Biochemist: The target is a DNA-binding protein from Cyanobacteriota: MDTQFCTKKSLCKATGLSNSTFKKYRLQGAWIEGIHWQRVNSRCVLYNLSLILDWLANRSQPEHHQKAIDFYVRSLPSNQGRRKA

The starting minibinder is: SVYLSRRYRRLIRRIRRTIRRLERAGKVSPLLESLRHTVDRAARSPSVSRRILRARARFYEAQ

Predicted starting complex, target first:
């Protein structure tokens, strides 16, 4: 079964980066909660593998990654008129 | 470009094949379009590491 989110172990394997690097990017705001990562509980964070790989590929072109974020967010079922505030 | 390694060019061709497969299957997405942009840029200059490109190839091949 293919999902958009993965464990820190899978992300380490795919990127070659460390968990401490992921924590840094989360805390510094480079990765946005609910977009690049989500907290499942006090000890478990999941990562949007495809979007993080896009961020890593476009570090010098942040406007390109913002387009990927915008398209991803617009495509989510929860953002397509399911509930109006 | 003549300055890209054989491994790098092979990886780009691998990713382009996957993009075409997904497009023919109607599985387009904004991230797939971003991948196309990244690959076209990487084909002109190796600005993205092979590890990141390989990880993206594996991700989309599983789609």
């Amino acid at each position: 079964m293919d999902t958009q989110f993965c464990t820190k172990k899978s992300l380490c394997k795919a990127t070659g980066l460390s968990n401490s690097t992921f924590k840094k990017y989360r805390l510094q705001g480079a990765w946005i909660e609910g977009i690049h990562w989500q907290r499942v509980n006090s000890r478990c964070v999941l990562y949007n593998l495809s979007l993080i790989l896009d961020w890593l590929a476009n570090r010098s072109q942040p406007e390109h990654h913002q387009k990927a974020i915008d398209f991803y967010v617009r495509s989510l079922p929860s953002n397509q008129g399911r509930r109006k505030a | 470009s003549v300055y890209l390694s054989r491994r790098y060019r092979r990886l780009i061709r691998r990713i382009r094949r996957t993009i075409r497969r997904l497009e023919r299957a109607g599985k387009v997405s904004p991230l797939l379009e971003s991948l196309r942009h990244t690959v076209d840029r990487a084909a002109r200059s190796p600005s993205v590491s092979r590890r990141i490109l390989r990880a993206r190839a594996r991700f989309y091949e599983a789609q």

Structural biologist: The structures are computed rather than measured, so every effect on binding is a prediction.

Biochemist: The first mutant is Leu31Met + Arg41Met, in binder helix 2. Leu31 touches target Ser50, Leu51, Asp54 and Ala68, while Arg41 lies against target Gln61 and hydrogen-bonds to Asn58 and the Ala57 backbone. What happens?

Structural biologist: The pair is expected to enhance affinity and becomes the template, the design we build on. Met31 trades target Asp54 for Phe71, while Met41 loses the hydrogen bonds and only grazes Gln61. Flexible methionine may suit the aromatic patch around Phe71, but either replacement could account for the gain.

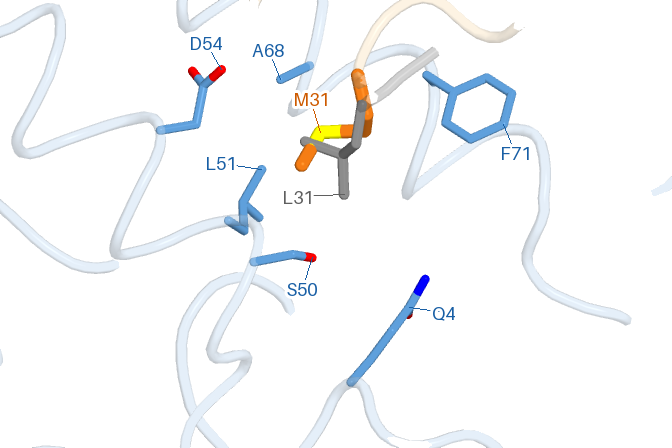
Leu31Met near target Ser50, Leu51, Asp54, Ala68 and Phe71, with the old side chain gray, the new one orange and target residues blue. Here and below, any dashes link polar atoms that lie close in one sampled model; the text follows the consensus of the predictions, so the two can differ.

Biochemist: In binder helix 3, Arg56 touches target Leu53 and forms a salt bridge with Asp54. How does Arg56Leu fare?

Structural biologist: It ranks higher and joins the template. Leu56 gives up the salt bridge but stays against target Leu53. Contact between two leucines is probably worth more here than an ion pair that is costly to strip of water.

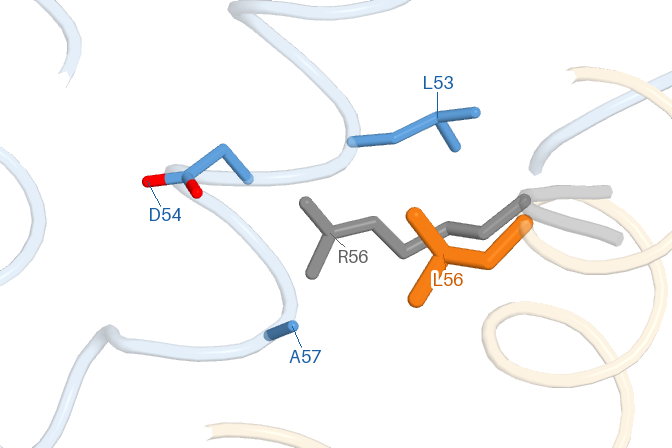
Arg56Leu with target Leu53, Asp54 and Ala57.

Biochemist: What about Ser34Ala? That helix 2 serine hydrogen-bonds to target Asp54.

Structural biologist: This mutant is much less likely to bind, by the model, which finds no reliable placement for it. Alanine lacks only the hydroxyl, suggesting that this hydrogen bond helps anchor the binder.

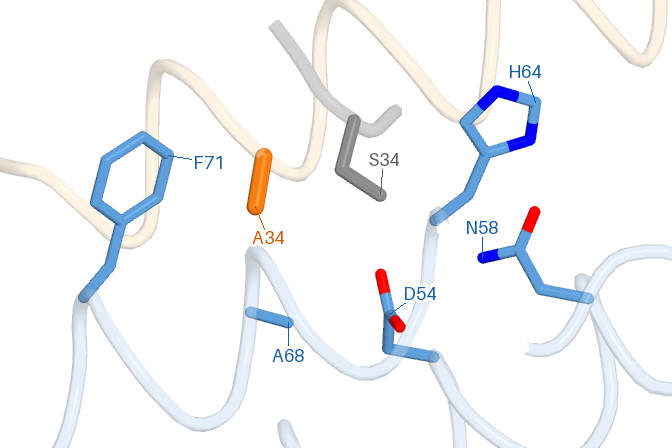
Ser34Ala with target Asp54, Asn58 and His64.

Biochemist: Consider Val48Phe + Tyr60Ile. Val48, in the loop before helix 3, touches target Ala57, while Tyr60, in that helix, has no consistent partner.

Structural biologist: Predicted binding is far weaker, and the binder's position becomes uncertain. Phenylalanine may be too bulky beside target Ala57, though losing the tyrosine could also matter.

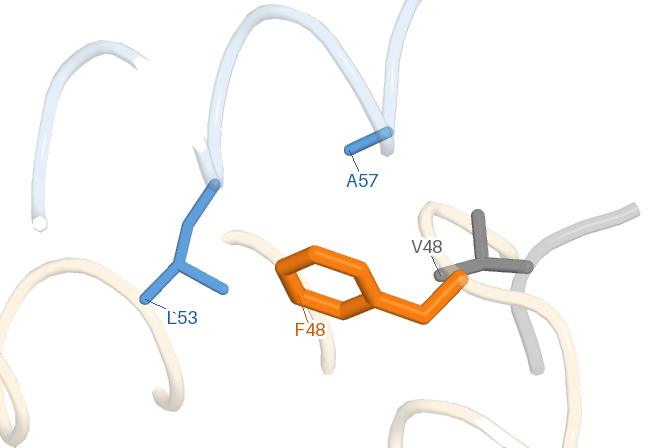
Val48Phe with target Leu53 and Ala57.

Biochemist: And Ser34Arg + Arg51Met? Ser34 has its bond to target Asp54, and Arg51, in helix 3, rests on target Thr15 and Gly16.

Structural biologist: Together they are expected to hurt. Arg34 forms a salt bridge with target Asp54, hydrogen-bonds to the His64 backbone and reaches Ala68 and Phe71, while Met51 keeps both neighbors. However, binder His37 loses its bond to target Gln61, and binder Ala55 leaves target Ala14. The long arginine may shift the binder, or the charge at 51 may be missed.

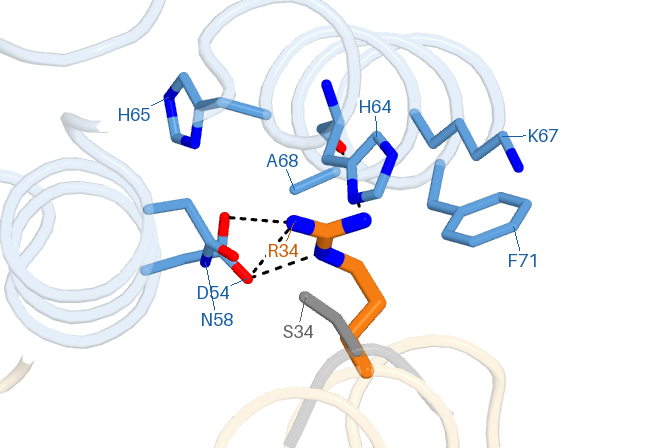
Ser34Arg with target Asp54, His64, Ala68 and Phe71.

Biochemist: Take Val2Pro + Met31Ser. Val2, at the binder's N-terminus, makes no lasting contact, whereas Met31 touches target Ser50, Ala68 and Phe71.

Structural biologist: That mutant ranks lower. Neither new residue holds on to the target. Serine is probably too short and polar to cover the patch methionine occupies, although the proline's effect is not separated out.

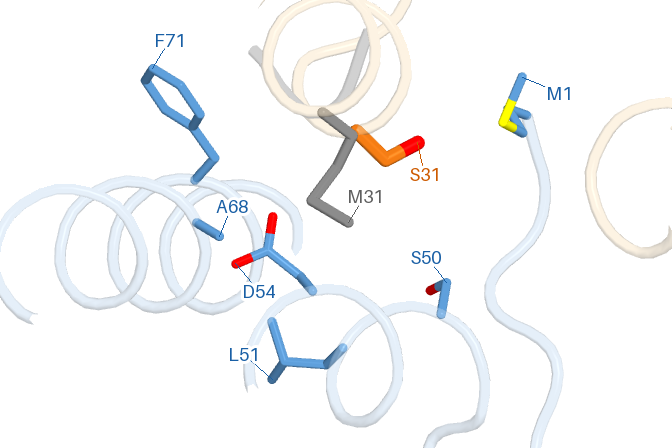
Met31Ser with target Ser50, Ala68 and Phe71.

Biochemist: What of Met31Val + Arg51Lys, changing that same methionine and the arginine on target Thr15 and Gly16?

Structural biologist: They are expected to reduce affinity sharply. Val31 retains only target Phe71, and Lys51 only Thr15. Binder Ala55 loses target Ala14, though binder Ser34 and Phe59 gain contacts with target His64 and Leu53, respectively. Both replacements are shorter, so reach may matter beyond keeping a hydrophobic group or a charge.

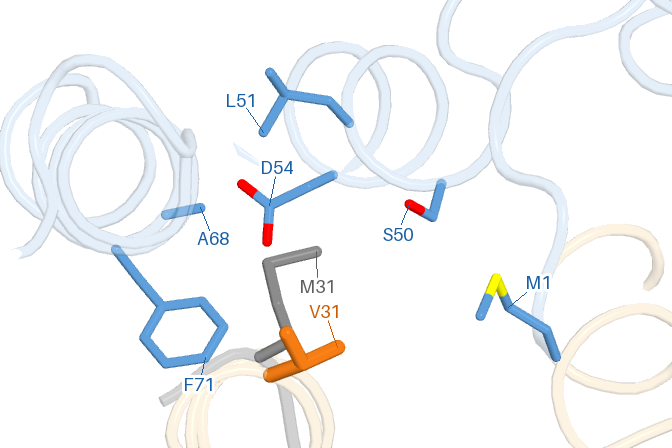
Met31Val with target Ser50, Ala68 and Phe71.

Biochemist: His37, in helix 2, leans on target His64 and hydrogen-bonds to Gln61, and Val48 meets target Ala57. What does His37Phe + Val48Asp do?

Structural biologist: It ranks far lower. Phe37 still touches target His64 but cannot make the hydrogen bond, and Asp48 loses Ala57, though binder Ile52 picks up target Leu53. A carboxylate is a poor partner for alanine's methyl group, so both replacements plausibly carry a cost.

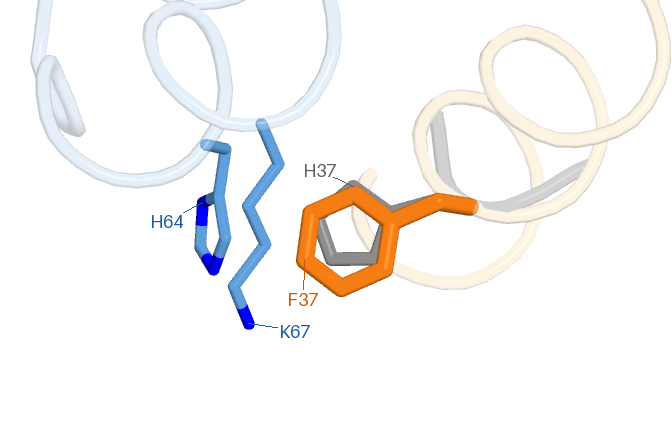
His37Phe with target His64 and Lys67, with the old binder overlaid on the new pose.

Biochemist: How about His37Tyr + Phe59Gln? Besides that histidine, it changes the helix 3 ring lying against target Gln4, Leu49 and Ser50.

Structural biologist: Predicted binding is weaker. Tyr37 touches target His64 and Gln61 and preserves the hydrogen bond, while Gln59 touches Leu49 and bonds to Gln4 and Ser50. Those polar contacts may not repay the lost aromatic surface, but the tyrosine could share the blame.

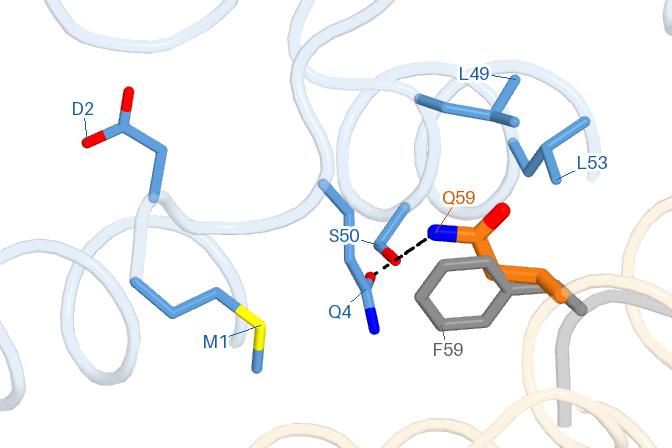
Phe59Gln with target Gln4, Leu49 and Ser50.

Biochemist: Pro30, early in helix 2, sits against target Phe71, and Phe59 has the same three neighbors. What is predicted for Pro30Lys + Phe59Met?

Structural biologist: The pair is expected to hurt badly. Lys30 keeps target Phe71, and Met59 keeps Leu49 and Ser50 while exchanging Gln4 for Leu53. The contacts hardly explain so large a drop. Swapping two rigid rings for flexible chains may contribute.

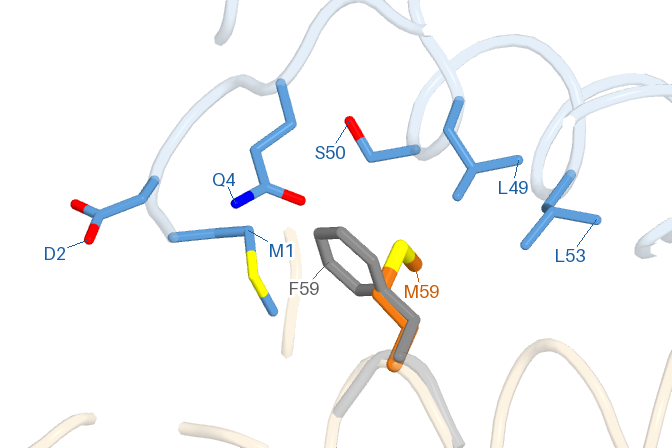
Phe59Met with target Gln4, Leu49, Ser50 and Leu53.

Biochemist: The binder's C-terminal Gln63 touches target Met1. Does Gln63Phe make a difference?

Structural biologist: It is less likely to bind, by the model. Phe63 also touches target Met1, so the contacts offer no explanation. An exposed chain end may be a poor place for a hydrophobic ring.

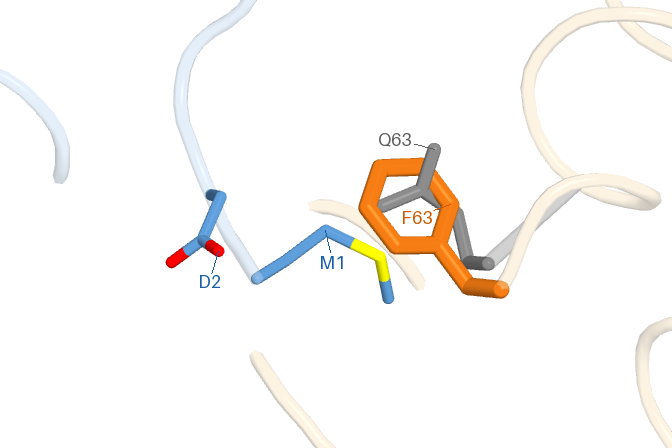
Gln63Phe with target Met1 and Asp2.

Biochemist: Now Ala55Tyr + Leu56Lys, in helix 3. Both old residues touch target Leu53, and Ala55 also meets target Ala14.

Structural biologist: Predicted binding is much weaker, with no trustworthy arrangement of the complex. Tyrosine may not fit where alanine does, and lysine returns a charge to the neighborhood of target Leu53. Either could be enough.

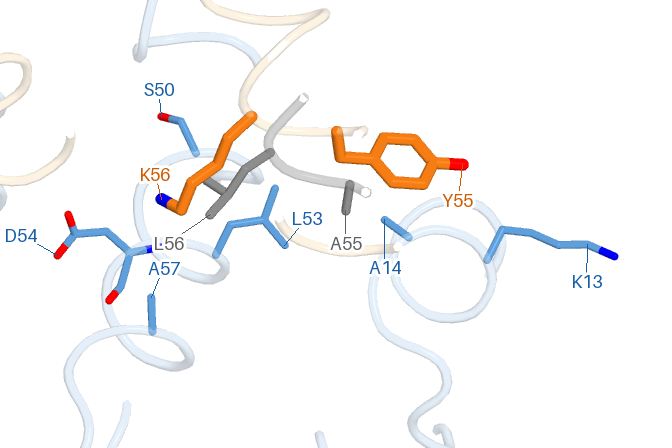
Ala55Tyr + Leu56Lys with target Ala14, Leu53 and Asp54.

Biochemist: What does Phe59Ile do alone, replacing the ring on target Gln4, Leu49 and Ser50?

Structural biologist: It is expected to reduce affinity. Ile59 keeps target Leu49 and Ser50, loses Gln4 and adds Met1 and Leu53, which binder Ile52 now touches too. Hydrophobicity alone seems insufficient. A preference for a broad, flat ring would also fit the glutamine and methionine results.

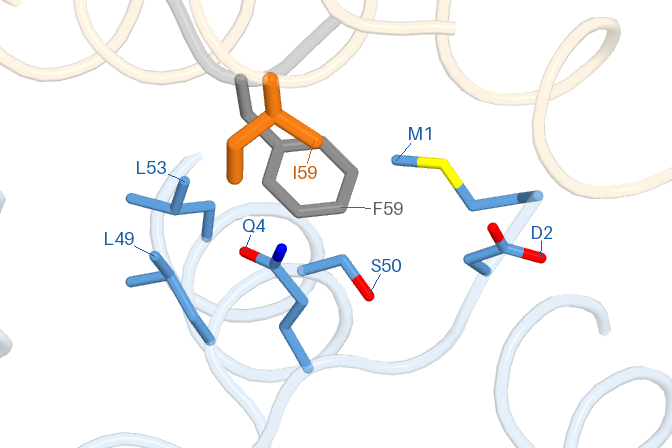
Phe59Ile with target Met1, Gln4, Leu49, Ser50 and Leu53.

Biochemist: And Met41Tyr + Leu56Asn, where Met41 lies by target Gln61 and Leu56 by target Leu53?

Structural biologist: That mutant ranks far lower, and the model cannot settle on how it docks. Asparagine, like lysine and arginine, probably suits target Leu53 less well than leucine does, though the bulky Tyr41 may also interfere.

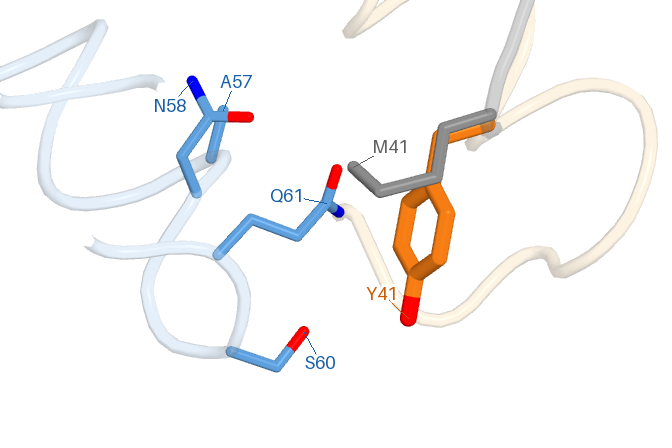
Met41Tyr with target Ala57, Asn58 and Gln61.

Biochemist: Pro30Ile + Gln63Arg changes the binder's contacts with target Phe71 and Met1, respectively. How does it compare?

Structural biologist: It ranks lower than the template. Ile30 keeps target Phe71 and adds Lys67, while Arg63 moves from Met1 to Asp2 without forming a salt bridge. The contacts give no clear cause. Proline often suits the start of a helix, which may matter for both this mutant and the one with Lys30.

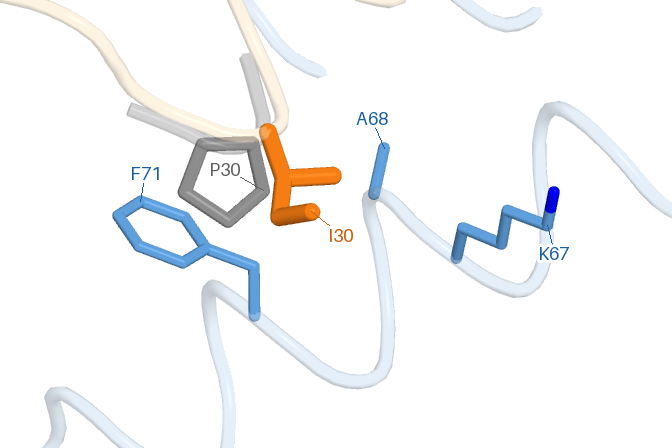
Pro30Ile with target Lys67, Ala68 and Phe71.

Biochemist: In helix 2, Leu35 has no consistent target contact and Thr38 hydrogen-bonds to target Asn58. What about Leu35Ile + Thr38Ala?

Structural biologist: The pair is expected to help, and both enter the template. Ile35 touches target Asp54, Ala38 meets target Ala57, and binder Ser34 takes over the bond to Asn58. Binder Met31 shifts from target Ser50 to Asp54, Phe59 gains target Leu53, and His37 loses its bond to target Gln61. The smaller residue at 38 may let the helix settle more snugly, though neither replacement is assessed alone.

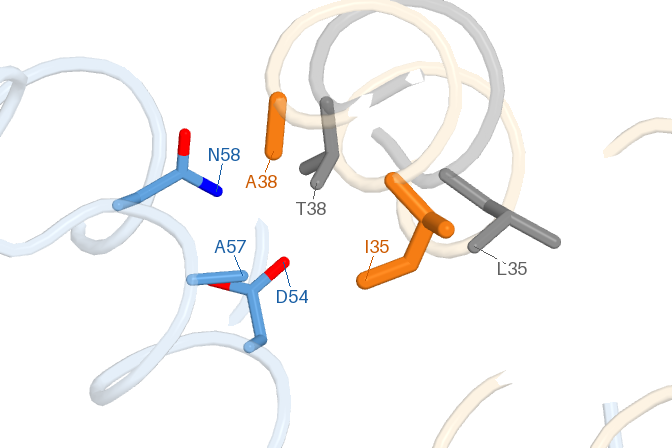
Leu35Ile + Thr38Ala with target Asp54, Ala57 and Asn58.

Biochemist: What happens with Ile15Leu, in helix 1, where the isoleucine makes no lasting target contact?

Structural biologist: Predicted binding is essentially unchanged, so the template keeps Ile15. Leu15 does not engage the target either, and a similar side chain away from the interface probably disturbs little.

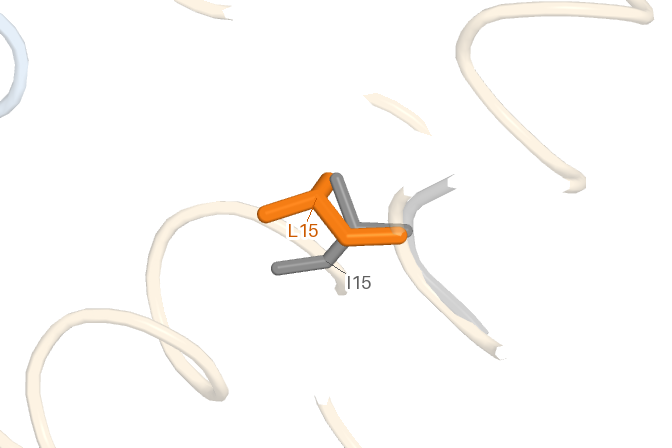
Ile15Leu, with no target residue close enough to draw.

Biochemist: And Ala38Val + Met41Glu? Ala38 sits against target Ala57, while Met41 just brushes target Gln61.

Structural biologist: They are expected to reduce affinity substantially. Val38 still touches target Ala57, Glu41 hydrogen-bonds to Gln61, and binder Met31 regains target Ser50, so lost contacts are not the explanation. Valine restores a branched shape like threonine's, which may crowd the site, and glutamate may pay a price for shedding water.

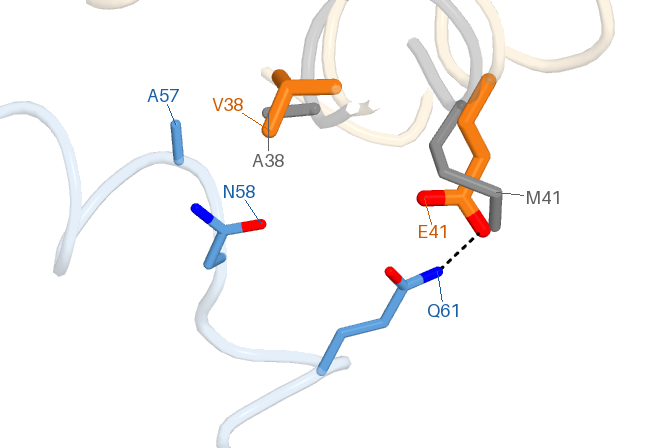
Ala38Val + Met41Glu with target Ala57, Asn58 and Gln61.

Biochemist: Which design comes out best overall?

Structural biologist: The template carrying Leu31Met + Leu35Ile + Thr38Ala + Arg41Met + Arg56Leu ranks far higher than the start, with a confidently predicted interface. Its sequence is: SVYLSRRYRRLIRRIRRTIRRLERAGKVSPMLESIRHAVDMAARSPSVSRRILRALARFYEAQ

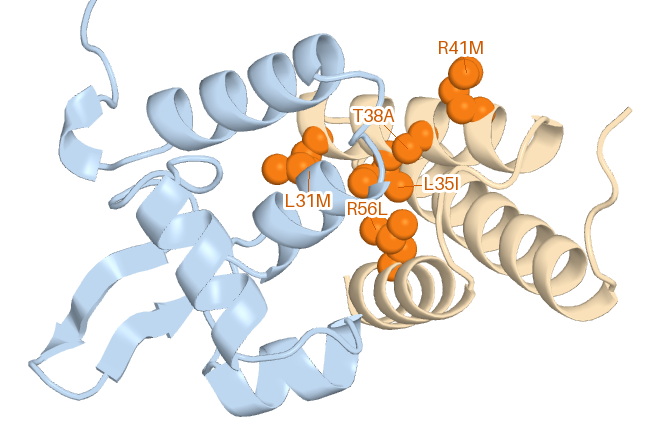
The final complex, with the target pale blue, the binder pale orange and side chains that differ from the start as orange spheres.

Biochemist: So what does this target want from a binder?

Structural biologist: The predictions favor a largely hydrophobic face across helices 2 and 3, with a small polar anchor. Single replacements give the clearest evidence: the binder's Ser34 hydroxyl for target Asp54, Leu56 against target Leu53, and the Phe59 ring over target Gln4, Leu49 and Ser50. At the binder's tip, Gln63 is preferred to phenylalanine.

Paired replacements suggest the rest less firmly. They favor binder Pro30 and a long, nonpolar Met31 by target Phe71, Ile35 by target Asp54, and His37 by target His64. Compact binder residues seem to suit the close approaches, with Ala38 and Val48 at target Ala57 and Ala55 at target Leu53. Binder Arg51 reaches target Thr15 and Gly16, while Met41 is favored despite making little contact.

The predictions argue against bulk at binder positions 38, 48 and 55, shorter side chains at 31 and 51, and polar or charged ones at 56. Extra hydrogen bonds and salt bridges do not reliably raise predicted affinity here, where the fit of each side chain appears to count for more.